The target was the lipopolysaccharide-assembly protein from the Bacteroidota/Chlorobiota group.

Target sequence: MGWAGLRGWLPVGLALGLLTGCGYYSFTGAAIPSHLNTIAIPLAEDNSLSTVTGLDETLTQFLVERFVNQTRLSLEPAEADADAVLQARIQRYQNAPTSVSGDEVATRNRVTLTVAVVYTDQVNDAVLLERTFTGFGEYDPVAEGLDGERVAAVTALEDIADDIFTAATSNW

Starting minibinder: DIIKELFKLYIELTEKVFDFFDEINEELKKNGGSKEDKKALIKIVSIFQEINSKITSILRKLYEEEQ

Here is the predicted structure of the unmutated complex.
Amino acid sequence: MGWAGLRGWLPVGLALGLLTGCGYYSFTGAAIPSHLNTIAIPLAEDNSLSTVTGLDETLTQFLVERFVNQTRLSLEPAEADADAVLQARIQRYQNAPTSVSGDEVATRNRVTLTVAVVYTDQVNDAVLLERTFTGFGEYDPVAEGLDGERVAAVTALEDIADDIFTAATSNW
Amino acid sequence: DIIKELFKLYIELTEKVFDFFDEINEELKKNGGSKEDKKALIKIVSIFQEINSKITSILRKLYEEEQ
């Protein structure tokens, strides 16, 4: 009687083990050097001529959301004490008309942003990533005005933050 | 055709003007330009963008009238 009952539970135990085994591999898969545990992400510098306010704060928030919420890194406010530092600088802002597909009539604007990043390992005193990233958003300047310009700039920064995160967390 | 050529020139002009703005901004940073100087330059950029919006509106109306 006891032996038959134990055999009935073996499939359930195997199924539960399989479910738990998949759980610890569901992490983002982001590649972070094993000696890095903390990251400082100081406020992005806005060295551009942007007419949209708050892009420095917006970019910083997008970077923190990715580097802190999607990796094992913990945010360290004191830059000097952090294992890694991610410094971002908005270098260029452009708001230019662009061609409409099919007719070559420029009826939309493209907001283009350029961001320089230096990602530093302070434990080994090494630069992990030093690159420039470009992103854009489009809007109708007549219909959408300043609100459209802001949304386009935010869209560009979100794409840039995704690209920064991918570049910093890929073994490339 | 002429309106399409005007759009192409408008796009090129806007890009060149922003390149010029970037050059001025770099010179301000190298020469220790004040926050007030940068603020004034950003205001000039804002005025240019406002004019561009009016140019886009005018060119759009001209294109619609030709159809």
């Amino acid at each position: 009687m006891g032996w038959a009952g134990l055999r009935g539970w073996l499939p359930v135990g195997l199924a539960l083990g399989l479910l738990t085994g998949c759980g610890y591999y569901s992490f983002t898969g982001a590649a972070i050097p094993s000696h890095l545990n903390t990251i400082a992400i100081p406020l992005a510098e806005d060295n551009s001529l942007s007419t949209v306010t708050g892009l420095d704060e917006t970019l910083t928030q997008f970077l923190v959301e990715r580097f802190v919420n999607q990796t094992r890194l913990s945010l360290e406010p004191a830059e000097a004490d952090a294992d890694a530092v991610l410094q971002a600088r908005i270098q260029r802002y452009q708001n230019a008309p662009t061609s409409v597909s099919g007719d070559e009539v420029a009826t939309r604007n493209r907001v283009t942003l350029t961001v320089a990043v230096v990602y530093t390992d302070q434990v080994n005193d090494a630069v992990l990533l030093e690159r420039t990233f470009t992103g854009f958003g489009e809007y109708d300047p007549v219909a959408e005005g300043l609100d459209g310009e802001r949304v386009a700039a935010v869209t560009a920064l979100e794409d840039i933050a995704d690209d920064i995160f991918t570049a910093a967390t890929s073994n490339w | 055709d002429i309106i399409k050529e005007l759009f192409k020139l408008y796009i090129e002009l806007t890009e060149k003007v922003f390149d010029f703005f970037d050059e001025i901004n770099e010179e301000l940073k190298k020469n220790g330009g004040s926050k007030e100087d940068k603020k004034a330059l950003i205001k000039i950029v804002s005025i240019f963008q406002e004019i561009n919006s009016k140019i886009t509106s005018i060119l759009r109306k001209l294109y619609e009238e030709e159809q």

All structures and binding effects described here were predicted by computation, and none was measured.

## Candidate 1: position 10

The swap of Y to F at position 10, in the binder's first helix, was computed to be unfavorable. Both rings rested against the target's P97, so the contacts did not explain why removing a hydroxyl mattered. The starting design remained the parent, the best design so far, which was replaced only when a candidate beat it.

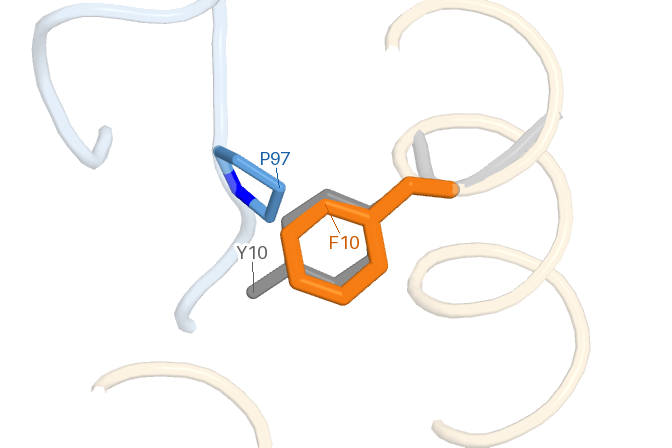
Y to F at position 10 beside the target's P97, with the old side chain gray, the new one orange and target residues blue. Each close-up shows one of several predicted models, with close polar atoms joined by dashes; the text goes by what most predictions agree on, which may be fewer bonds.

## Candidate 2: position 41

With L to K at position 41, in the binder's second helix, the modelled interaction became much weaker. The leucine had lain against L49 in a target loop, whereas the lysine variant could not be placed reliably on the target. A charge was probably poorly tolerated at this hydrophobic contact. The swap was dropped.

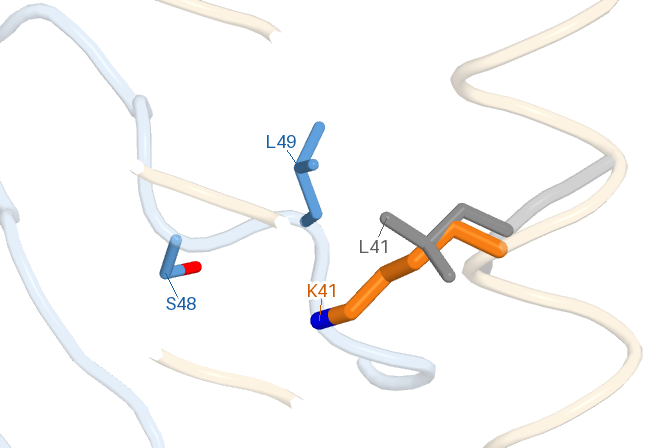
L to K at position 41, with the target's S48 and L49.

## Candidate 3: positions 10, 11 and 38

This candidate combined Y to W at position 10, I to E at position 11 and K to Q at position 38. It was expected to hurt badly and was discarded. In the parent, Y10 and I11 had covered the target's P97, I11 had also touched T98 and A106, and K38 had hydrogen-bonded to the backbone of the target's D46. No dependable arrangement of the new complex emerged. Placing glutamate on a largely nonpolar patch was a plausible cause, but no swap could be singled out.

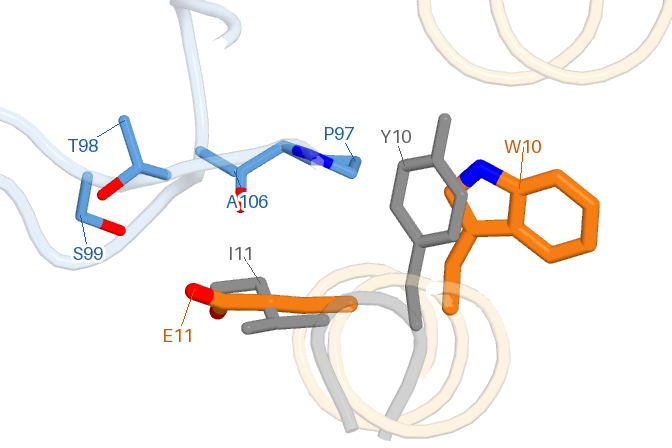
I to E at position 11 and Y to W at position 10, with the target's P97, T98, S99 and A106.

## Candidate 4: position 22

Changing D to H at position 22, in the first helix, was computed to be favorable. The aspartate had formed a salt bridge with R92 on a target strand, and histidine gave this up while still lying against the arginine. The binder's F18 also gained contact with the target's Y93, and its K29 with the target's N47. A ring may have suited the flat guanidinium group of R92 better than a small acid did. This candidate became the parent.

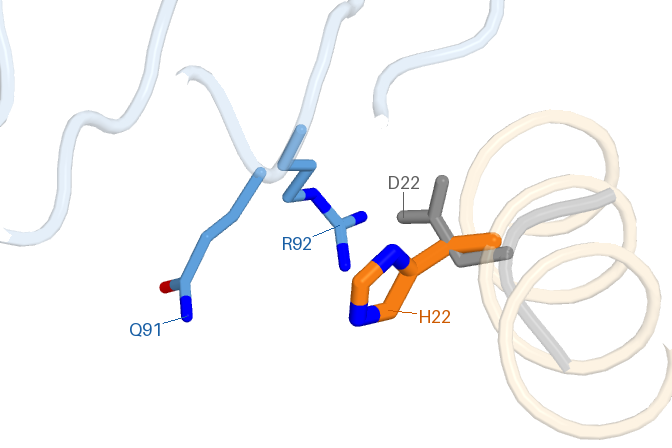
D to H at position 22, with the target's Q91 and R92.

## Candidate 5: position 3

The modelled interaction was essentially unchanged by I to T at position 3. Neither side chain, near the start of the first helix, made lasting contact with the target, which probably explained the indifference. The parent kept I3.

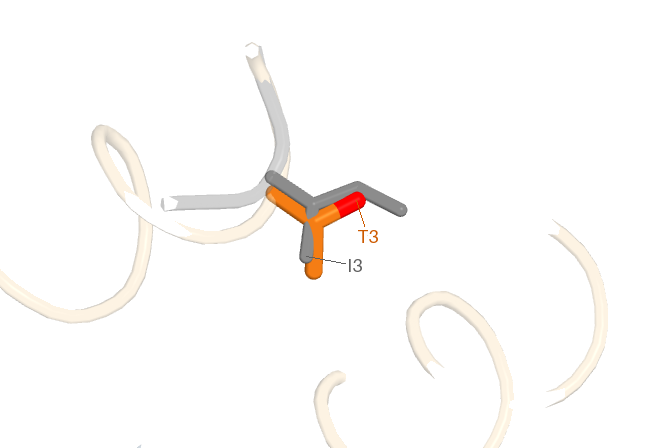
I to T at position 3, with no target residue close enough to draw.

## Candidate 6: position 22

Replacing H with N at position 22 was expected to hurt. Asparagine still touched the target's R92 and added a hydrogen bond to the Y93 backbone, while the binder's K8 and E26 gained salt bridges to E104 and R92. However, the second helix loosened: I42 and V45 lost the target's T51, and Q49 lost N95. The extra polar links apparently did not make up for the lost ring and packing, and H22 stayed.

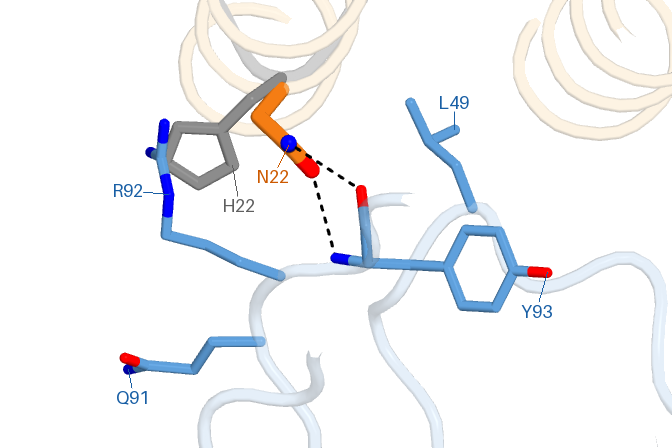
H to N at position 22, with the target's L49, Q91, R92 and Y93.

## Candidate 7: position 53

The swap of S to V at position 53, in the second helix, strengthened the modelled interaction. Serine had only grazed P141 and V142 in a target helix, whereas valine settled against both. Its branched hydrocarbon side chain probably covered this nonpolar patch better than a small hydroxyl-bearing one could. V53 was carried into the new parent.

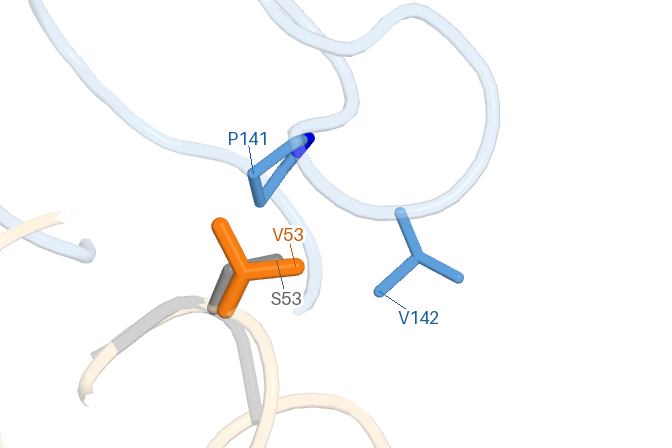
S to V at position 53, with the target's P141 and V142.

## Candidate 8: positions 4, 10 and 49

Together, K to R at position 4, Y to H at position 10 and Q to N at position 49 were computed to be favorable. Arginine kept the lysine's salt bridge to the target's E104 and packed against V105 instead of E104. Histidine stayed on the target's P97. At binder position 49, glutamine had hydrogen-bonded to the target's T51 and E149 and touched N95, while the shorter asparagine bonded to Y93 instead. The binder's V45 reached Y93 as well. Closer engagement of that tyrosine may have helped, although the credit could not be divided. All three swaps entered the parent.

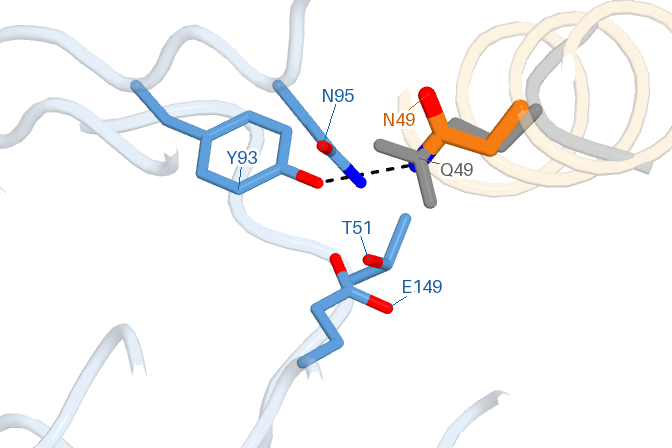
Q to N at position 49, with the target's T51, Y93, N95 and E149.

## Candidate 9: position 41

The swap of L to M at position 41 was computed to be neutral and was not kept. Methionine took over the contact with the target's L49. Set beside the earlier lysine result, this suggested that nonpolar character mattered more here than exact shape.

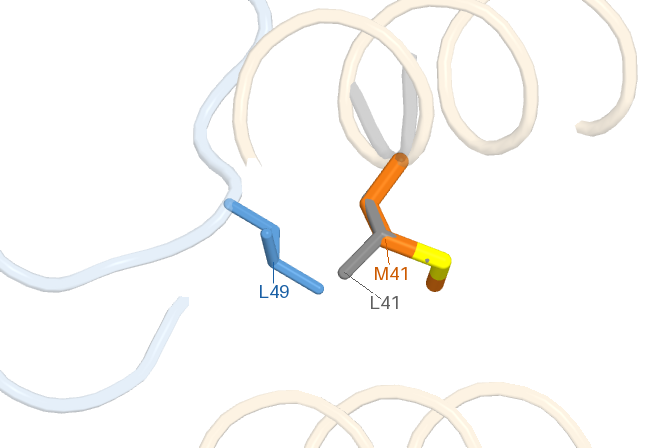
L to M at position 41, with the target's L49.

## Candidate 10: position 7

Changing F to Y at position 7, in the first helix, was expected neither to help nor to hurt. The ring stayed on the target's V105 but exchanged T107 for A106, and the binder's R4 lost its contact with V105. This loop seemed to accommodate the added hydroxyl without rewarding it, and F7 remained.

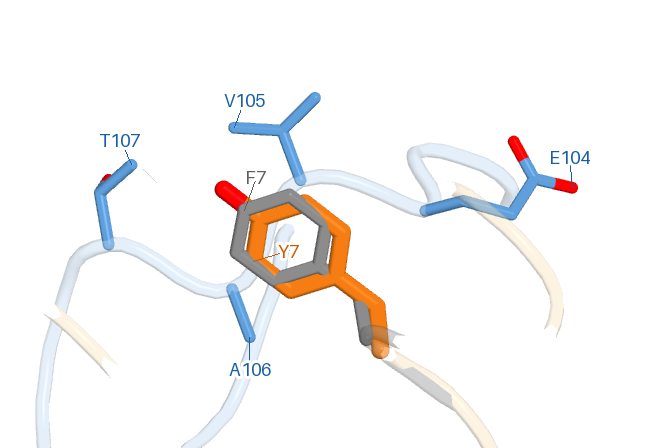
F to Y at position 7, with the target's E104, V105, A106 and T107.

## Candidate 11: positions 4, 7 and 29

The modelled interaction held steady with R to K at position 4, F to A at position 7 and K to I at position 29. K4 merely brushed the target's D103, losing the arginine's contacts with E104 and V105. A7 still touched V105 but not T107, and I29 replaced lysine against the target's N47. Unless the effects cancelled, the large side chains at positions 4 and 7 contributed little. The parent was retained.

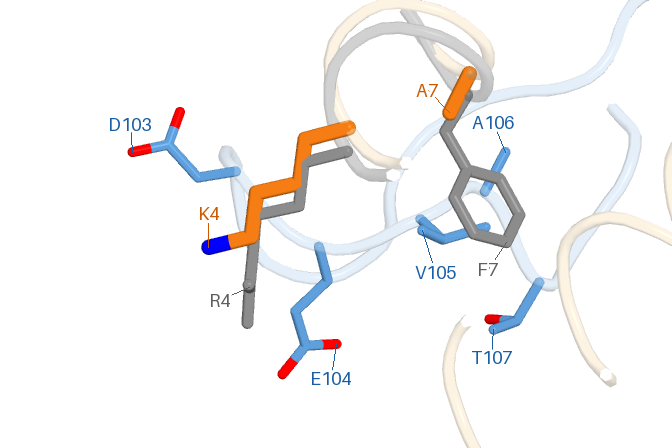
F to A at position 7 and R to K at position 4, with the target's D103 through T107.

## Candidate 12: position 45

Trimming V to A at position 45, in the second helix, was computed to be unfavorable. Valine had nestled among the target's L49, T51 and Y93, while alanine hardly reached the first two. The binder's F18 and N49 also lost their links to Y93, although F7 and I11 picked up the target's A106. Removing two methyl groups probably left a gap that disturbed neighboring contacts, and V45 was kept.

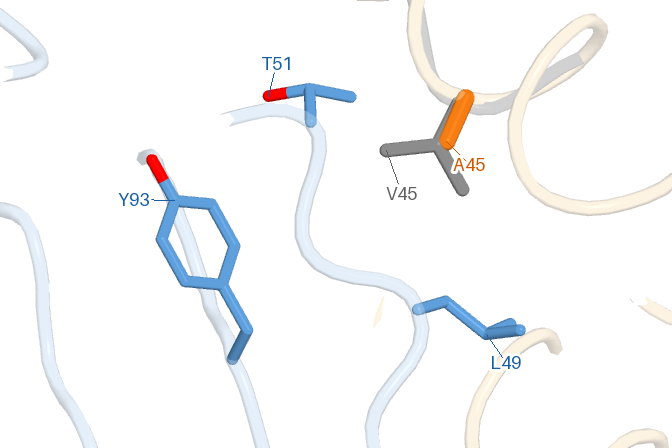
V to A at position 45, with the target's L49, T51 and Y93.

## Candidate 13: position 8

No real change was predicted for K to F at position 8, in the first helix. The lysine had no persistent target partner in this parent, and phenylalanine found none, while the binder's R4 slipped off the target's V105. The ring apparently had nothing to cover, and the swap was set aside.

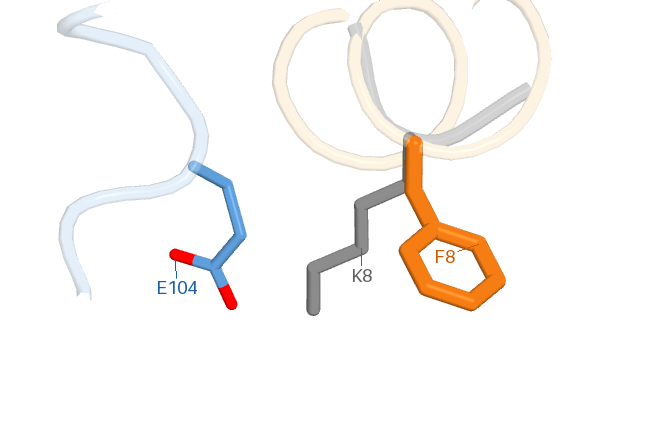
K to F at position 8, with the target's E104.

## Candidate 14: position 4

On its own, R to K at position 4 left the modelled interaction about as strong as before. Lysine again only skimmed the target's D103, without the E104 salt bridge or the V105 contact. This suggested that the gain in candidate 8 had come mainly from position 10, position 49 or both. The parent kept R4.

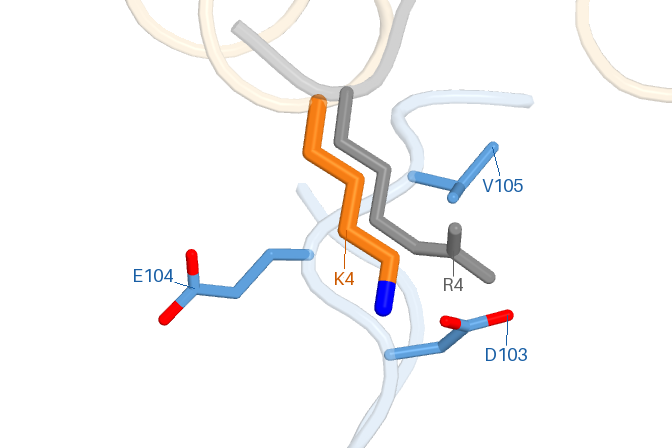
R to K at position 4, with the target's D103, E104 and V105.

## Candidate 15: position 29

The swap of K to P at position 29, late in the first helix, was computed to make little difference and was not adopted. Proline gave up the contact with the target's N47, and the binder's K38 lost its hydrogen bond to the D46 backbone. Both links appeared dispensable, and proline, usually a helix breaker, may have been tolerated because it lay near the helix end.

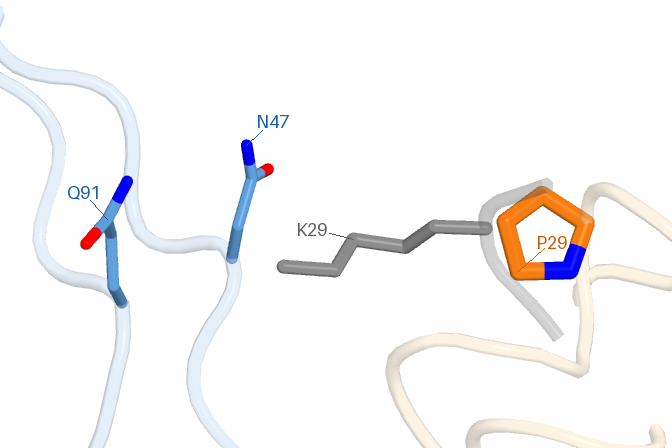
K to P at position 29, with the target's N47 and Q91.

## Candidate 16: positions 4, 21 and 45

Combining R to N at position 4, F to L at position 21 and V to L at position 45 weakened the modelled interaction. N4 had no stable target contact, and L21, like the phenylalanine, scarcely met the target's L49. L45 kept L49 and T51 but exchanged Y93 for S50. The binder's I42 lost the target's L49, and K38 moved from the D46 backbone onto it. The larger leucine at position 45 may have crowded the site, but it was not tested alone. None of the swaps was kept.

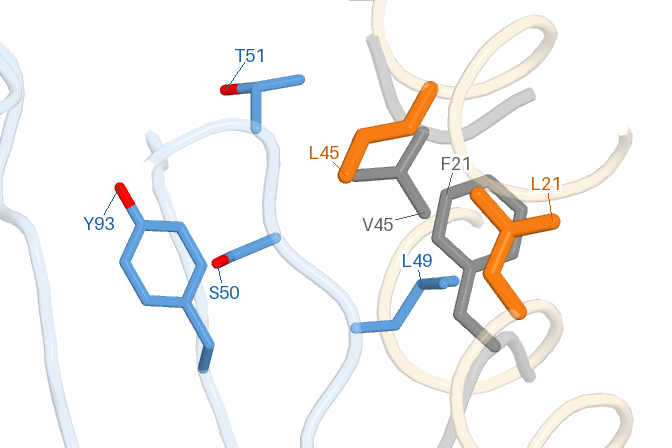
V to L at position 45 and F to L at position 21, with the target's L49, S50, T51 and Y93.

## Candidate 17: positions 11, 14 and 38

The set of I to V at position 11, T to V at position 14 and K to Y at position 38 was expected to have no net effect. V11 stayed on the target's P97, and V14 on A96 and P97, consistent with a nonpolar patch accepting similar branched side chains. Y38 lost the bond to the target's D46 backbone. New contacts, including the binder's F21 on L49 and a hydrogen bond from H22 to R92, may have compensated. The parent stood.

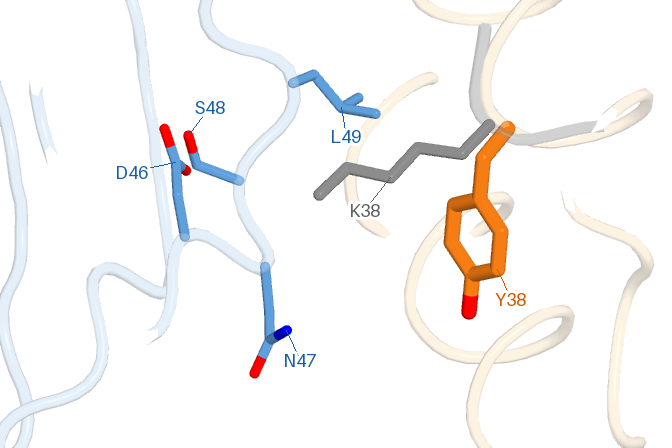
K to Y at position 38, with the target's D46, N47, S48 and L49.

## Candidate 18: position 60

Reversing the charge with R to E at position 60, in the second helix, was computed to be neutral. Arginine had formed a salt bridge with the target's D140, bonded to the T107 backbone and touched V142, whereas glutamate only leaned on T107. New contacts from the first helix to the target's D103 and A106 may have offset the loss, or the arginine's links may have been worth little. R60 stayed.

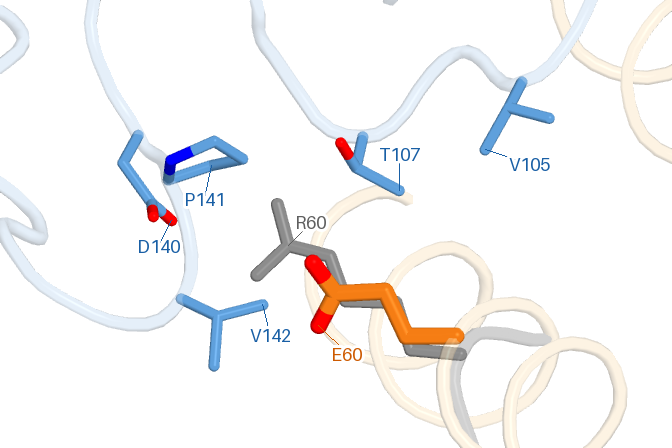
R to E at position 60, with the target's V105, T107, D140, P141 and V142.

## Candidate 19: position 22

With H to F at position 22, the modelled interaction became neither stronger nor weaker. Phenylalanine lay against the target's R92 as histidine had. Both rings therefore fared better than aspartate or asparagine, suggesting that a flat surface counted for more here than charge or hydrogen bonding. H22 was retained.

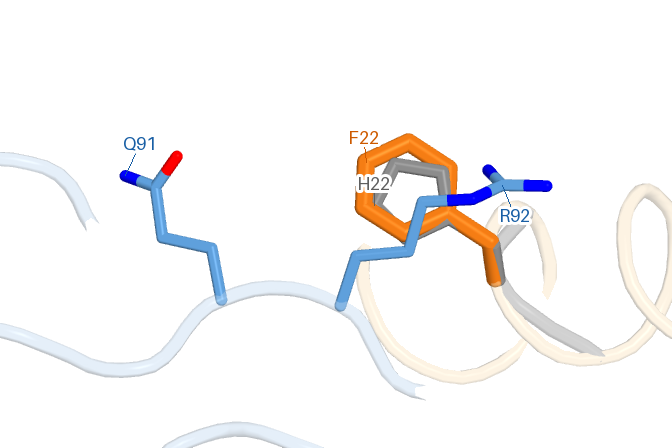
H to F at position 22, with the target's Q91 and R92.

## The resulting design

The best design was candidate 8, which carried R4, H10, H22, N49 and V53. Its interface was modelled with confidence, and its predicted binding was much stronger than that of the starting design.

Final sequence: DIIRELFKLHIELTEKVFDFFHEINEELKKNGGSKEDKKALIKIVSIFNEINVKITSILRKLYEEEQ

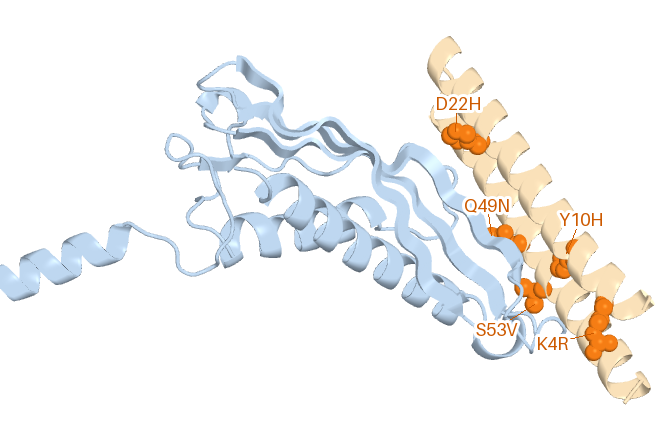
The final complex, with the target pale blue, the binder pale orange and the side chains that differ from the start as orange spheres.

## What the predictions favored

The predictions favored close nonpolar packing along the binder's second helix: leucine or methionine at position 41 against the target's L49, valine at 45 among L49, T51 and Y93, and valine at 53 on P141 and V142. Asparagine at 49, bonded to Y93, belonged to a favorable combination, although its own share was unresolved.

On the first helix, they favored an aromatic ring at position 22 against the target's R92. The target's A96 and P97 were covered by a ring at binder position 10, histidine in the best design, and by branched, uncharged side chains at 11 and 14. Positions 3, 4, 7, 8, 29, 38 and 60 tolerated substitution, even where a salt bridge or hydrogen bond disappeared.

The swaps to avoid, as modelled, were lysine at position 41, alanine at 45, small polar side chains at 22 and phenylalanine at 10. Glutamate at 11, tryptophan at 10 and leucine at 45 were suspect, but appeared only in combinations. Overall, the predictions rewarded well-fitted packing on this target more consistently than additional polar links.